Client: The site centres on an arginine projecting from a helix of the target, a bacterial PIN domain-containing protein.

The target sequence is: MRILFDTNVLLDALLARAPHQHNAVRLLDAVETGRLEGCLAATTLTTLAYFLERAYGPAQTRDDLAHLLRRFEVLPVTRQTIEAALGAGWKDFEDAVLHEAARLADADSLVTRNAPDFRAATLSVYTPAELLAALA

The starting nanobody, numbered sequentially along its chain, is: QVQLVESGGGLVQAGGSLRLSCAASRSIFRIYLMGWYRQAPGKQRELVADIDYDGSTNYADSVKGRFTIARDNAKNTAYLQMNSLKPEDTAVYYCNAFLLRGKFEFLWGQGTQVTVSS

Structure prediction before any mutation:
Amino acid sequence: MRILFDTNVLLDALLARAPHQHNAVRLLDAVETGRLEGCLAATTLTTLAYFLERAYGPAQTRDDLAHLLRRFEVLPVTRQTIEAALGAGWKDFEDAVLHEAARLADADSLVTRNAPDFRAATLSVYTPAELLAALA
Amino acid sequence: QVQLVESGGGLVQAGGSLRLSCAASRSIFRIYLMGWYRQAPGKQRELVADIDYDGSTNYADSVKGRFTIARDNAKNTAYLQMNSLKPEDTAVYYCNAFLLRGKFEFLWGQGTQVTVSS
């Protein structure tokens, strides 16, 4: 089951953002152990780098990003992705880009703690809690 | 360098109990999540239970009500109390740990055999 991770789920885990980190860390563990096939959009990596460098410095950030690359499939964000996201007409453009990157790559679903922000999604949307319950 | 040392495995009759321990060496990094996975011959490794630094727990459905995970943060040690053991619980049990706060790392123990005879 290929799941696109919303950028904030990765930030919740990697920056230990309370109270969300509990479920987010368990989802990263599920990807590490092969219980999930994790995907992330290419634009998510640049956002992660920005926040991780500020929190932990550039050397640790490079190590963390390298680890993510070994475990996550990185989905392209191309001109086609951007055009599809603009055409979808969502209120939040960044969310539309994540959704369209997942759809164009044939991912099964998305995980986000902001499920109402994805109400126009054509893919299945899980909260972290819902996804963990489905894995139990 | 954090290392995990597992103990408490063995042979037990069905209906019996075992207690597994996993001790992590001292670390300047927080060991955020500690847990147990198991792998039977010819099967995929599966989550058994985990516990985070704040005491929040998660269990596989197959072990709920029979297994209890606990953690002593002062000793960097996790414990798995396994009650009402069944032959289906026979597996190698692996301790696992997730480090956070300046070190994004997953660690695995060597594994300990649990054998439940009928």

How do they meet?

Consultant: That arginine, Arg26, and nearby target His22 face the binder's CDR2 loop. CDR1 lies over target Val25, CDR3 reaches Leu14, Leu28 and Leu68, and the framework meets Thr33 and Arg35. Every structure here, like every gain, loss or tie, is a computational estimate rather than a measurement.

Client: In the first round, does S56A/G102N/K103W reduce affinity for the target?

Consultant: Yes, predicted affinity falls sharply, and no reliable binding arrangement emerges. Originally, binder Ser56 hydrogen-bonds through its backbone to target Arg26, while Gly102 and Lys103 only graze the target. Those contacts don't explain so large a loss.

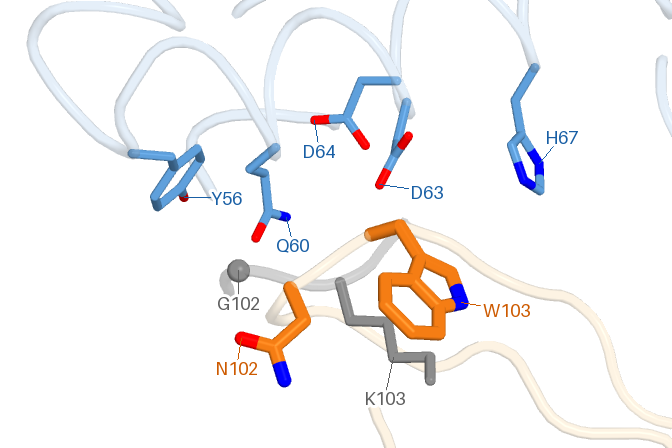
K103W and G102N near target Tyr56, Gln60 and Asp64, with old side chains gray, new ones orange and target residues blue. The close-ups each come from a single predicted structure, whose polar contacts are dashed; the description keeps to bonds found in a majority of the models.

Client: Is T57D/R101G/F106Y predicted to be the better binder?

Consultant: No, it is predicted comparable, so the starting design stays. Binder Tyr106 adds a hydrogen bond to target Asp29 and trades contact with Leu28 for Thr33, perhaps an even exchange. Binder positions 57 and 101 remain peripheral.

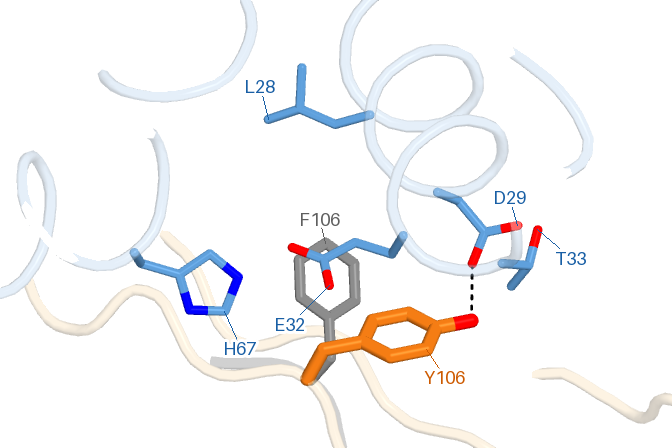
F106Y beside target Leu28, Asp29, Glu32 and Thr33.

Client: Does S56D/K103G/F106K outperform the starting design?

Consultant: Yes, it is predicted to, and it becomes the best design so far. Binder Asp56 gains a salt bridge to target Arg26 as binder Asp52 loses one. Lys106 replaces a ring lying against acidic residues and pairs with target Asp29, while Gly103's backbone bonds to target His67. Better charge matching plausibly helps, though no substitution is isolated.

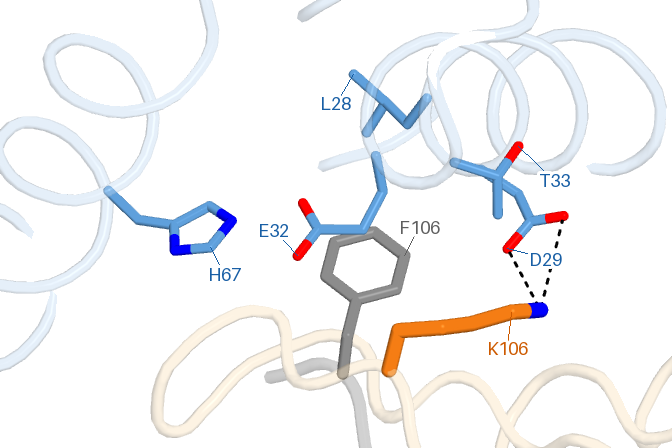
F106K beside target Asp29, Glu32 and Thr33.

Client: On that background, is F104W worth pursuing?

Consultant: Yes, it is expected to bind better and is carried forward. Binder Trp104 keeps the phenylalanine's contacts with target Leu14, His67 and Leu68 and adds Leu28, giving up Asp64 packing and a backbone bond to His67. The larger ring probably fills this leucine-lined patch more fully.

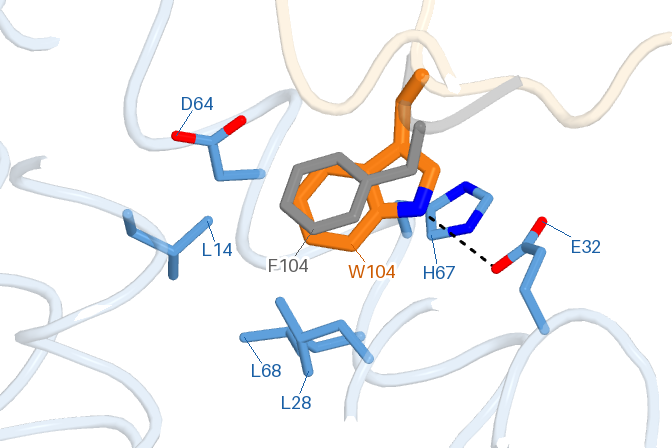
F104W among target Leu14, Leu28, His67 and Leu68.

Client: Does T57V/F98M/K106A reduce affinity?

Consultant: Yes, computed affinity drops steeply. Binder Ala106 cannot keep the salt bridge to target Asp29, and Met98 loses the phenylalanine's contacts with target Val25 and Glu32. Either loss could matter, whereas binder position 57 stays marginal.

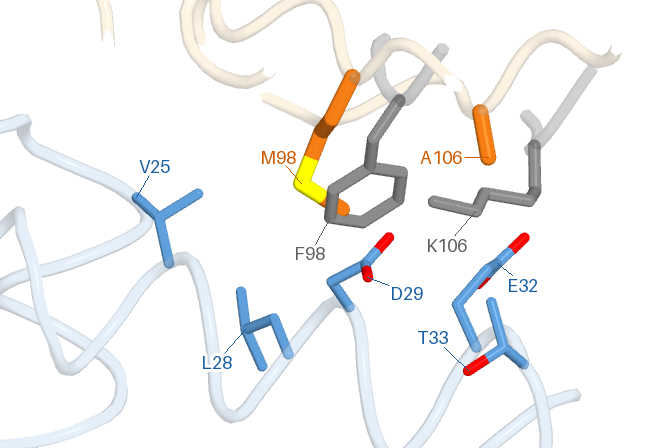
F98M and K106A near target Val25, Asp29 and Glu32.

Client: Is D52Q/D56Q/R101N predicted to bind better?

Consultant: No, it is predicted far worse. Both glutamines hydrogen-bond to target His22, but binder position 56 loses its salt bridge to Arg26. Binder Arg101, by now bonded to target Asp64 and the Leu14 backbone, becomes an asparagine that scarcely reaches the target. Neutral hydrogen bonds seem a poor replacement for these charge pairs.

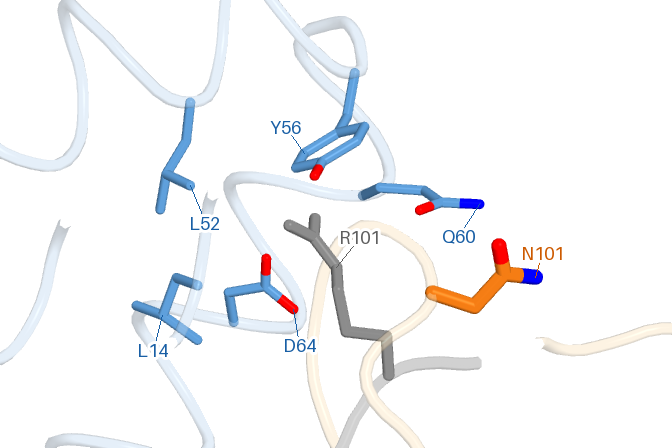
R101N near target Leu14, Tyr56, Gln60 and Asp64.

Client: Does D52N/F98E/K106D outperform the best design so far?

Consultant: No, it is predicted to underperform badly, with no dependable complex. Binder Phe98 and Lys106 both lie against target Asp29, so acids there probably meet repulsion. Binder Asp52, which bonds to target His22, changes too, so the cause is uncertain.

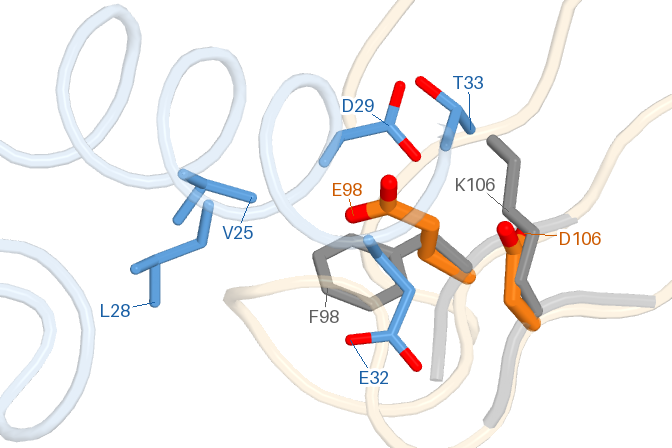
F98E and K106D overlaid on the earlier pose, near target Asp29 and Glu32.

Client: Is D50S worth pursuing for binding?

Consultant: No, modelled binding is much worse, and the nanobody cannot be placed with confidence. Binder Asp50 forms a salt bridge with target Arg26 while sitting near the like-charged target Asp29. Serine would remove both effects, which suggests the bridge outweighs the repulsion.

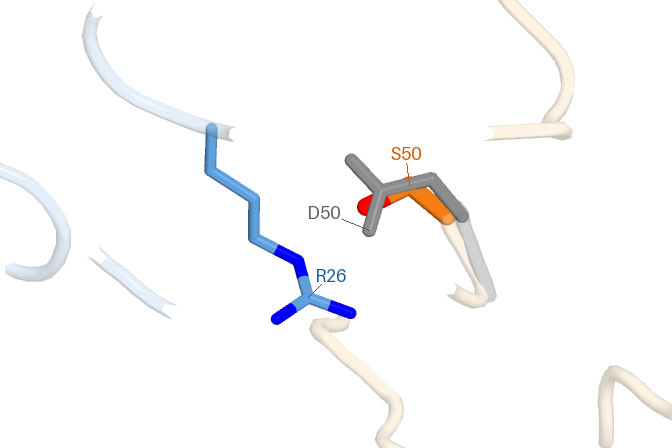
D50S overlaid on the earlier pose, beside target Arg26.

Client: Does D56N reduce affinity?

Consultant: Yes, predicted affinity decreases. Binder Asn56 retains contact with target His22 and the backbone bond to Arg26, but loses the salt bridge. Binder Asp52 regains its own bridge, apparently without compensating. Since the shape hardly changes, this round points to the value of negative charge at position 56.

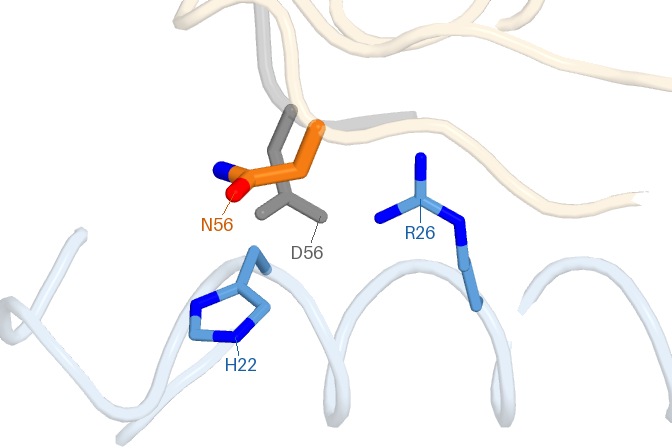
D56N beside target His22 and Arg26.

Client: Is D50F/N58H/K106T predicted to be the better binder?

Consultant: No, it is predicted far worse and has no convincing placement. It removes the binder's charged partners for target Arg26 and Asp29 at positions 50 and 106, and alters Asn58, another Arg26 contact. The missing salt bridges are a likely cause.

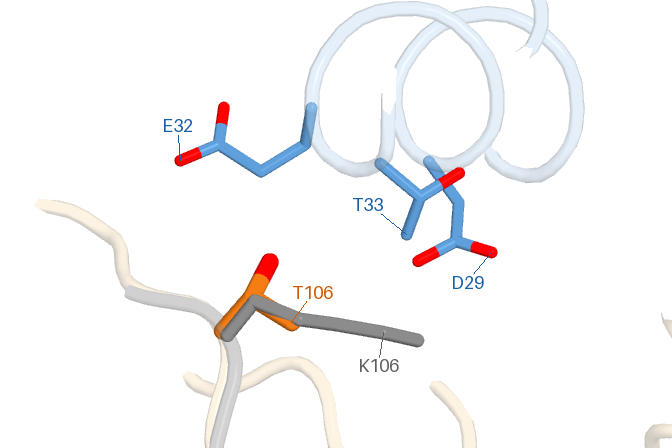
K106T overlaid on the earlier pose, near target Asp29, Glu32 and Thr33.

Client: Does L33I/D56Y/F98L outperform the best design so far?

Consultant: No, it falls far behind in the predictions, with its docking unresolved. Binder Leu33 and Phe98 normally cover target Val25 and Asp29. Different branching and a lost ring may spoil that fit, while tyrosine cannot supply Asp56's charge to target Arg26.

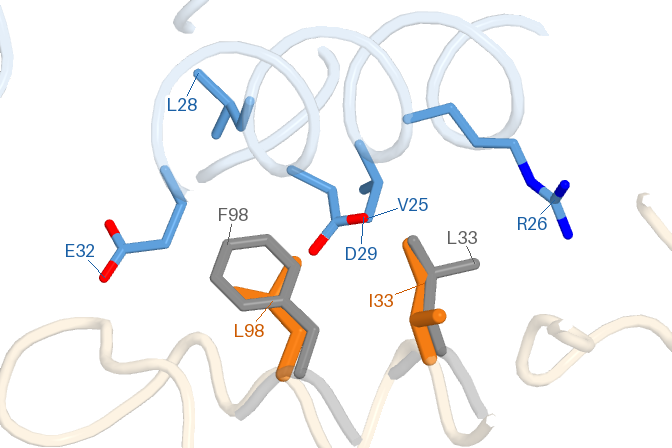
L33I and F98L near target Val25, Arg26, Leu28 and Asp29.

Client: Is D50W worth pursuing?

Consultant: No, it is expected to bind much worse, and no trustworthy pose appears. Tryptophan removes binder Asp50's pairing with target Arg26. Bulk may add trouble, but small serine also fares badly, so size alone is an unlikely explanation.

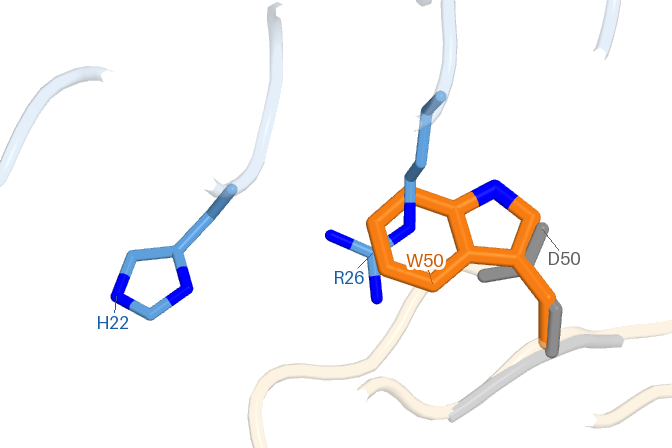
D50W overlaid on the earlier pose, near target His22 and Arg26.

Client: Does D54K reduce affinity?

Consultant: Yes, computed affinity decreases. Binder Asp54 rests against target His22, whereas lysine only brushes it and Gln21. Binder Phe98 also loses contact with target Glu32. A positive charge may be unwelcome in a loop facing target Arg26.

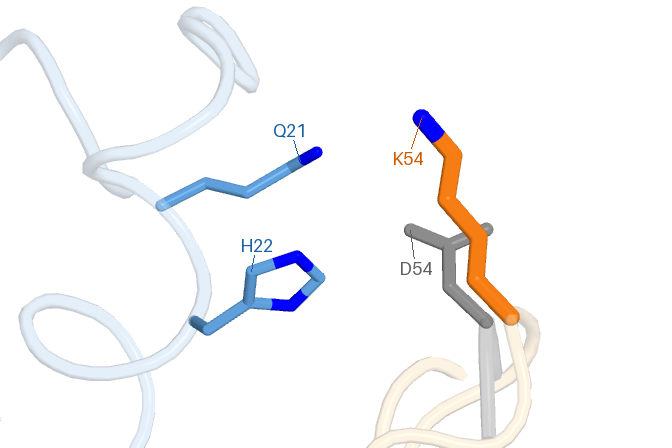
D54K beside target Gln21 and His22.

Client: Is L33A predicted to bind better?

Consultant: No, it is predicted much worse, without a well-defined complex. Binder Leu33 spans target Val25, Arg26 and Asp29. Alanine's lone methyl group probably leaves a gap in the middle of the interface.

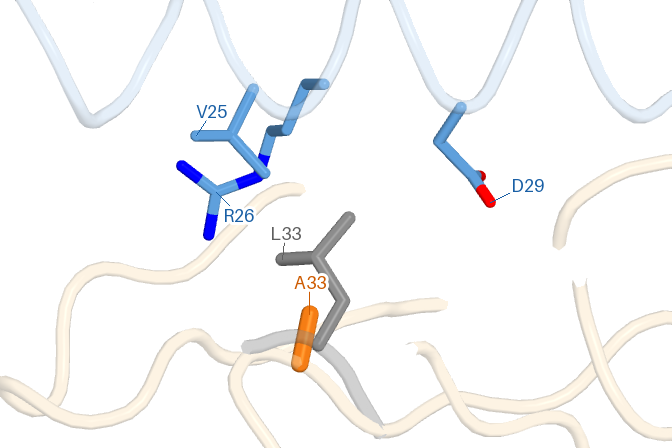
L33A overlaid on the earlier pose, near target Val25, Arg26 and Asp29.

Client: Does F98N outperform the best design so far?

Consultant: No, it is predicted to underperform by a wide margin. Binder Asn98 hydrogen-bonds to target Asp29 but gives up the ring's packing across Val25, Leu28, Asp29 and Glu32. One polar bond apparently cannot replace that broad coverage.

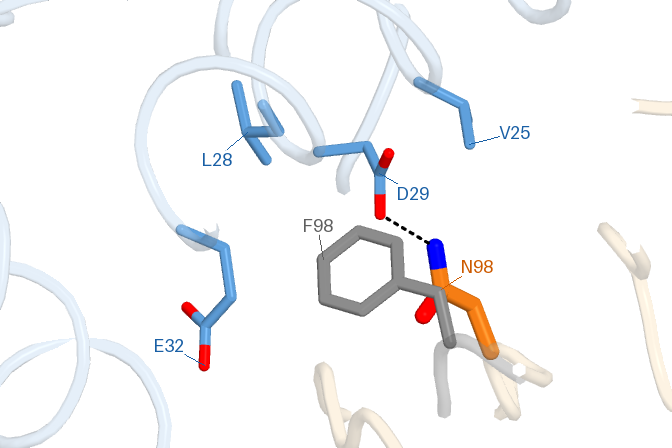
F98N beside target Val25, Leu28, Asp29 and Glu32.

Client: Is L33F/L100G/W104P worth pursuing?

Consultant: No, modelled binding is far weaker, and its geometry is uncertain. Binder Leu100 and Trp104 both contact target Leu14 and Leu28, so glycine and proline likely strip away hydrophobic cover and may reshape CDR3. Binder Phe33 could also crowd the helix, but these effects can't be separated.

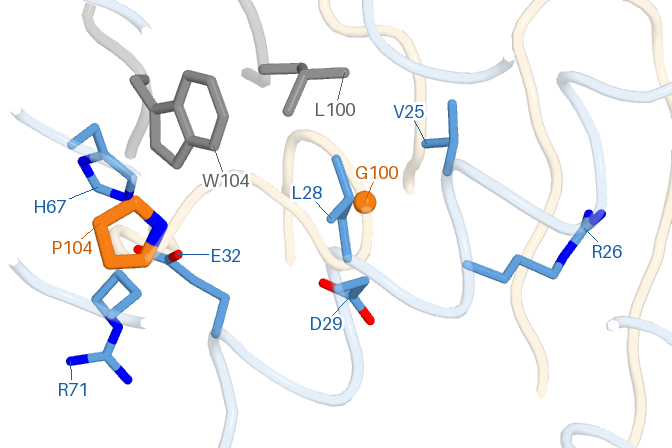
W104P and L100G overlaid on the earlier pose, near target Val25, Leu28 and His67.

Client: Does D50E reduce affinity?

Consultant: Yes, predicted affinity drops heavily, leaving no reliable pose. Glutamate keeps the charge but adds a carbon, which might misalign it with target Arg26 or push it toward target Asp29. With serine and tryptophan also disfavored, binder position 50 seems to need both aspartate's charge and its length.

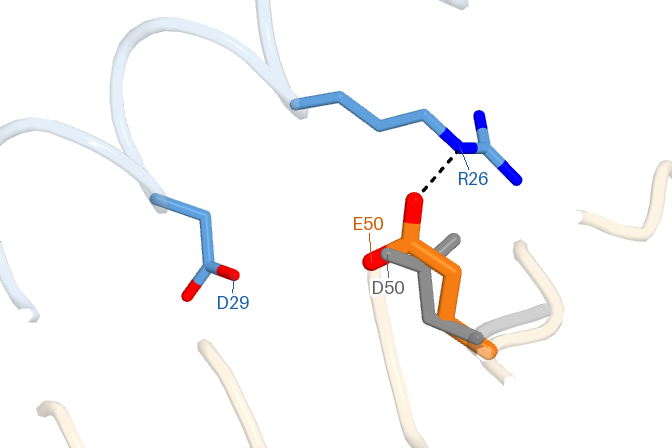
D50E beside target Arg26 and Asp29.

Client: Is F29S/D52S/G103F predicted to be the better binder?

Consultant: Yes, it is predicted better, and all three substitutions are kept. Binder Ser52 rests against target His22 in place of Asp52's hydrogen bond, while binder Tyr32 and Asp54 gain hydrogen bonds to that histidine. Binder positions 29 and 103 make no lasting target contact before or after. The rearrangement may explain the gain, but no single substitution can take the credit.

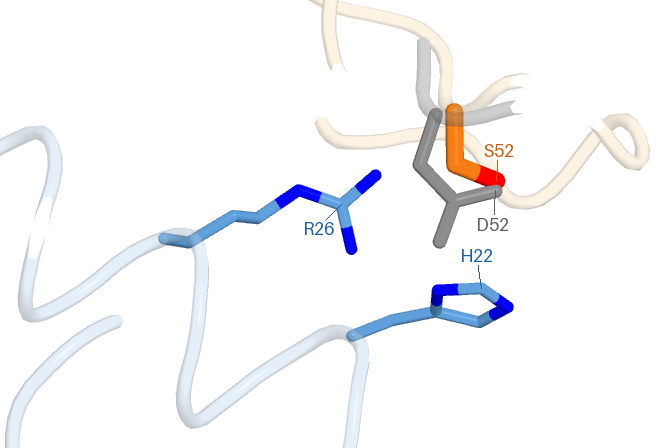
D52S beside target His22 and Arg26.

Client: Which design comes out best overall?

Consultant: The one carrying F29S/D52S/S56D/K103F/F104W/F106K. It is predicted to bind far better than the start, with a confidently modelled interface.

Its sequence is: QVQLVESGGGLVQAGGSLRLSCAASRSISRIYLMGWYRQAPGKQRELVADISYDGDTNYADSVKGRFTIARDNAKNTAYLQMNSLKPEDTAVYYCNAFLLRGFWEKLWGQGTQVTVSS

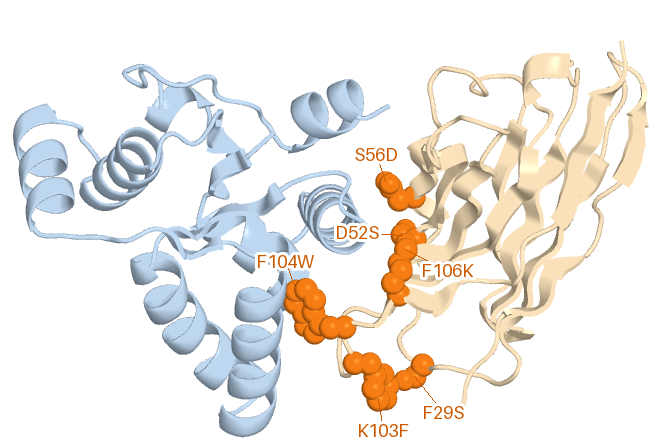
The whole final complex, with the target pale blue, the binder pale orange and side chains that differ from the start as orange spheres.

Client: What does this target want from a binder?

Consultant: The predictions favor a hydrophobic middle flanked by matching charges. In CDR2, they favor aspartates at binder positions 50 and 56 to pair with target Arg26, while binder Tyr32, Ser52 and Asp54 surround target His22. Binder Leu33 and Phe98 cover the helix around target Val25, and a large aromatic, Trp104, suits the patch formed by target Leu14, Leu28 and Leu68. Binder Lys106 and Arg101 complement target Asp29 and Asp64, although their support comes only from combined substitutions.

The predictions argue against lengthening or neutralizing binder Asp50, neutralizing Asp56, placing lysine at 54, shrinking Leu33, or trading Phe98's ring for a small polar group. New acids facing target Asp29 and Glu32 are probably best avoided too.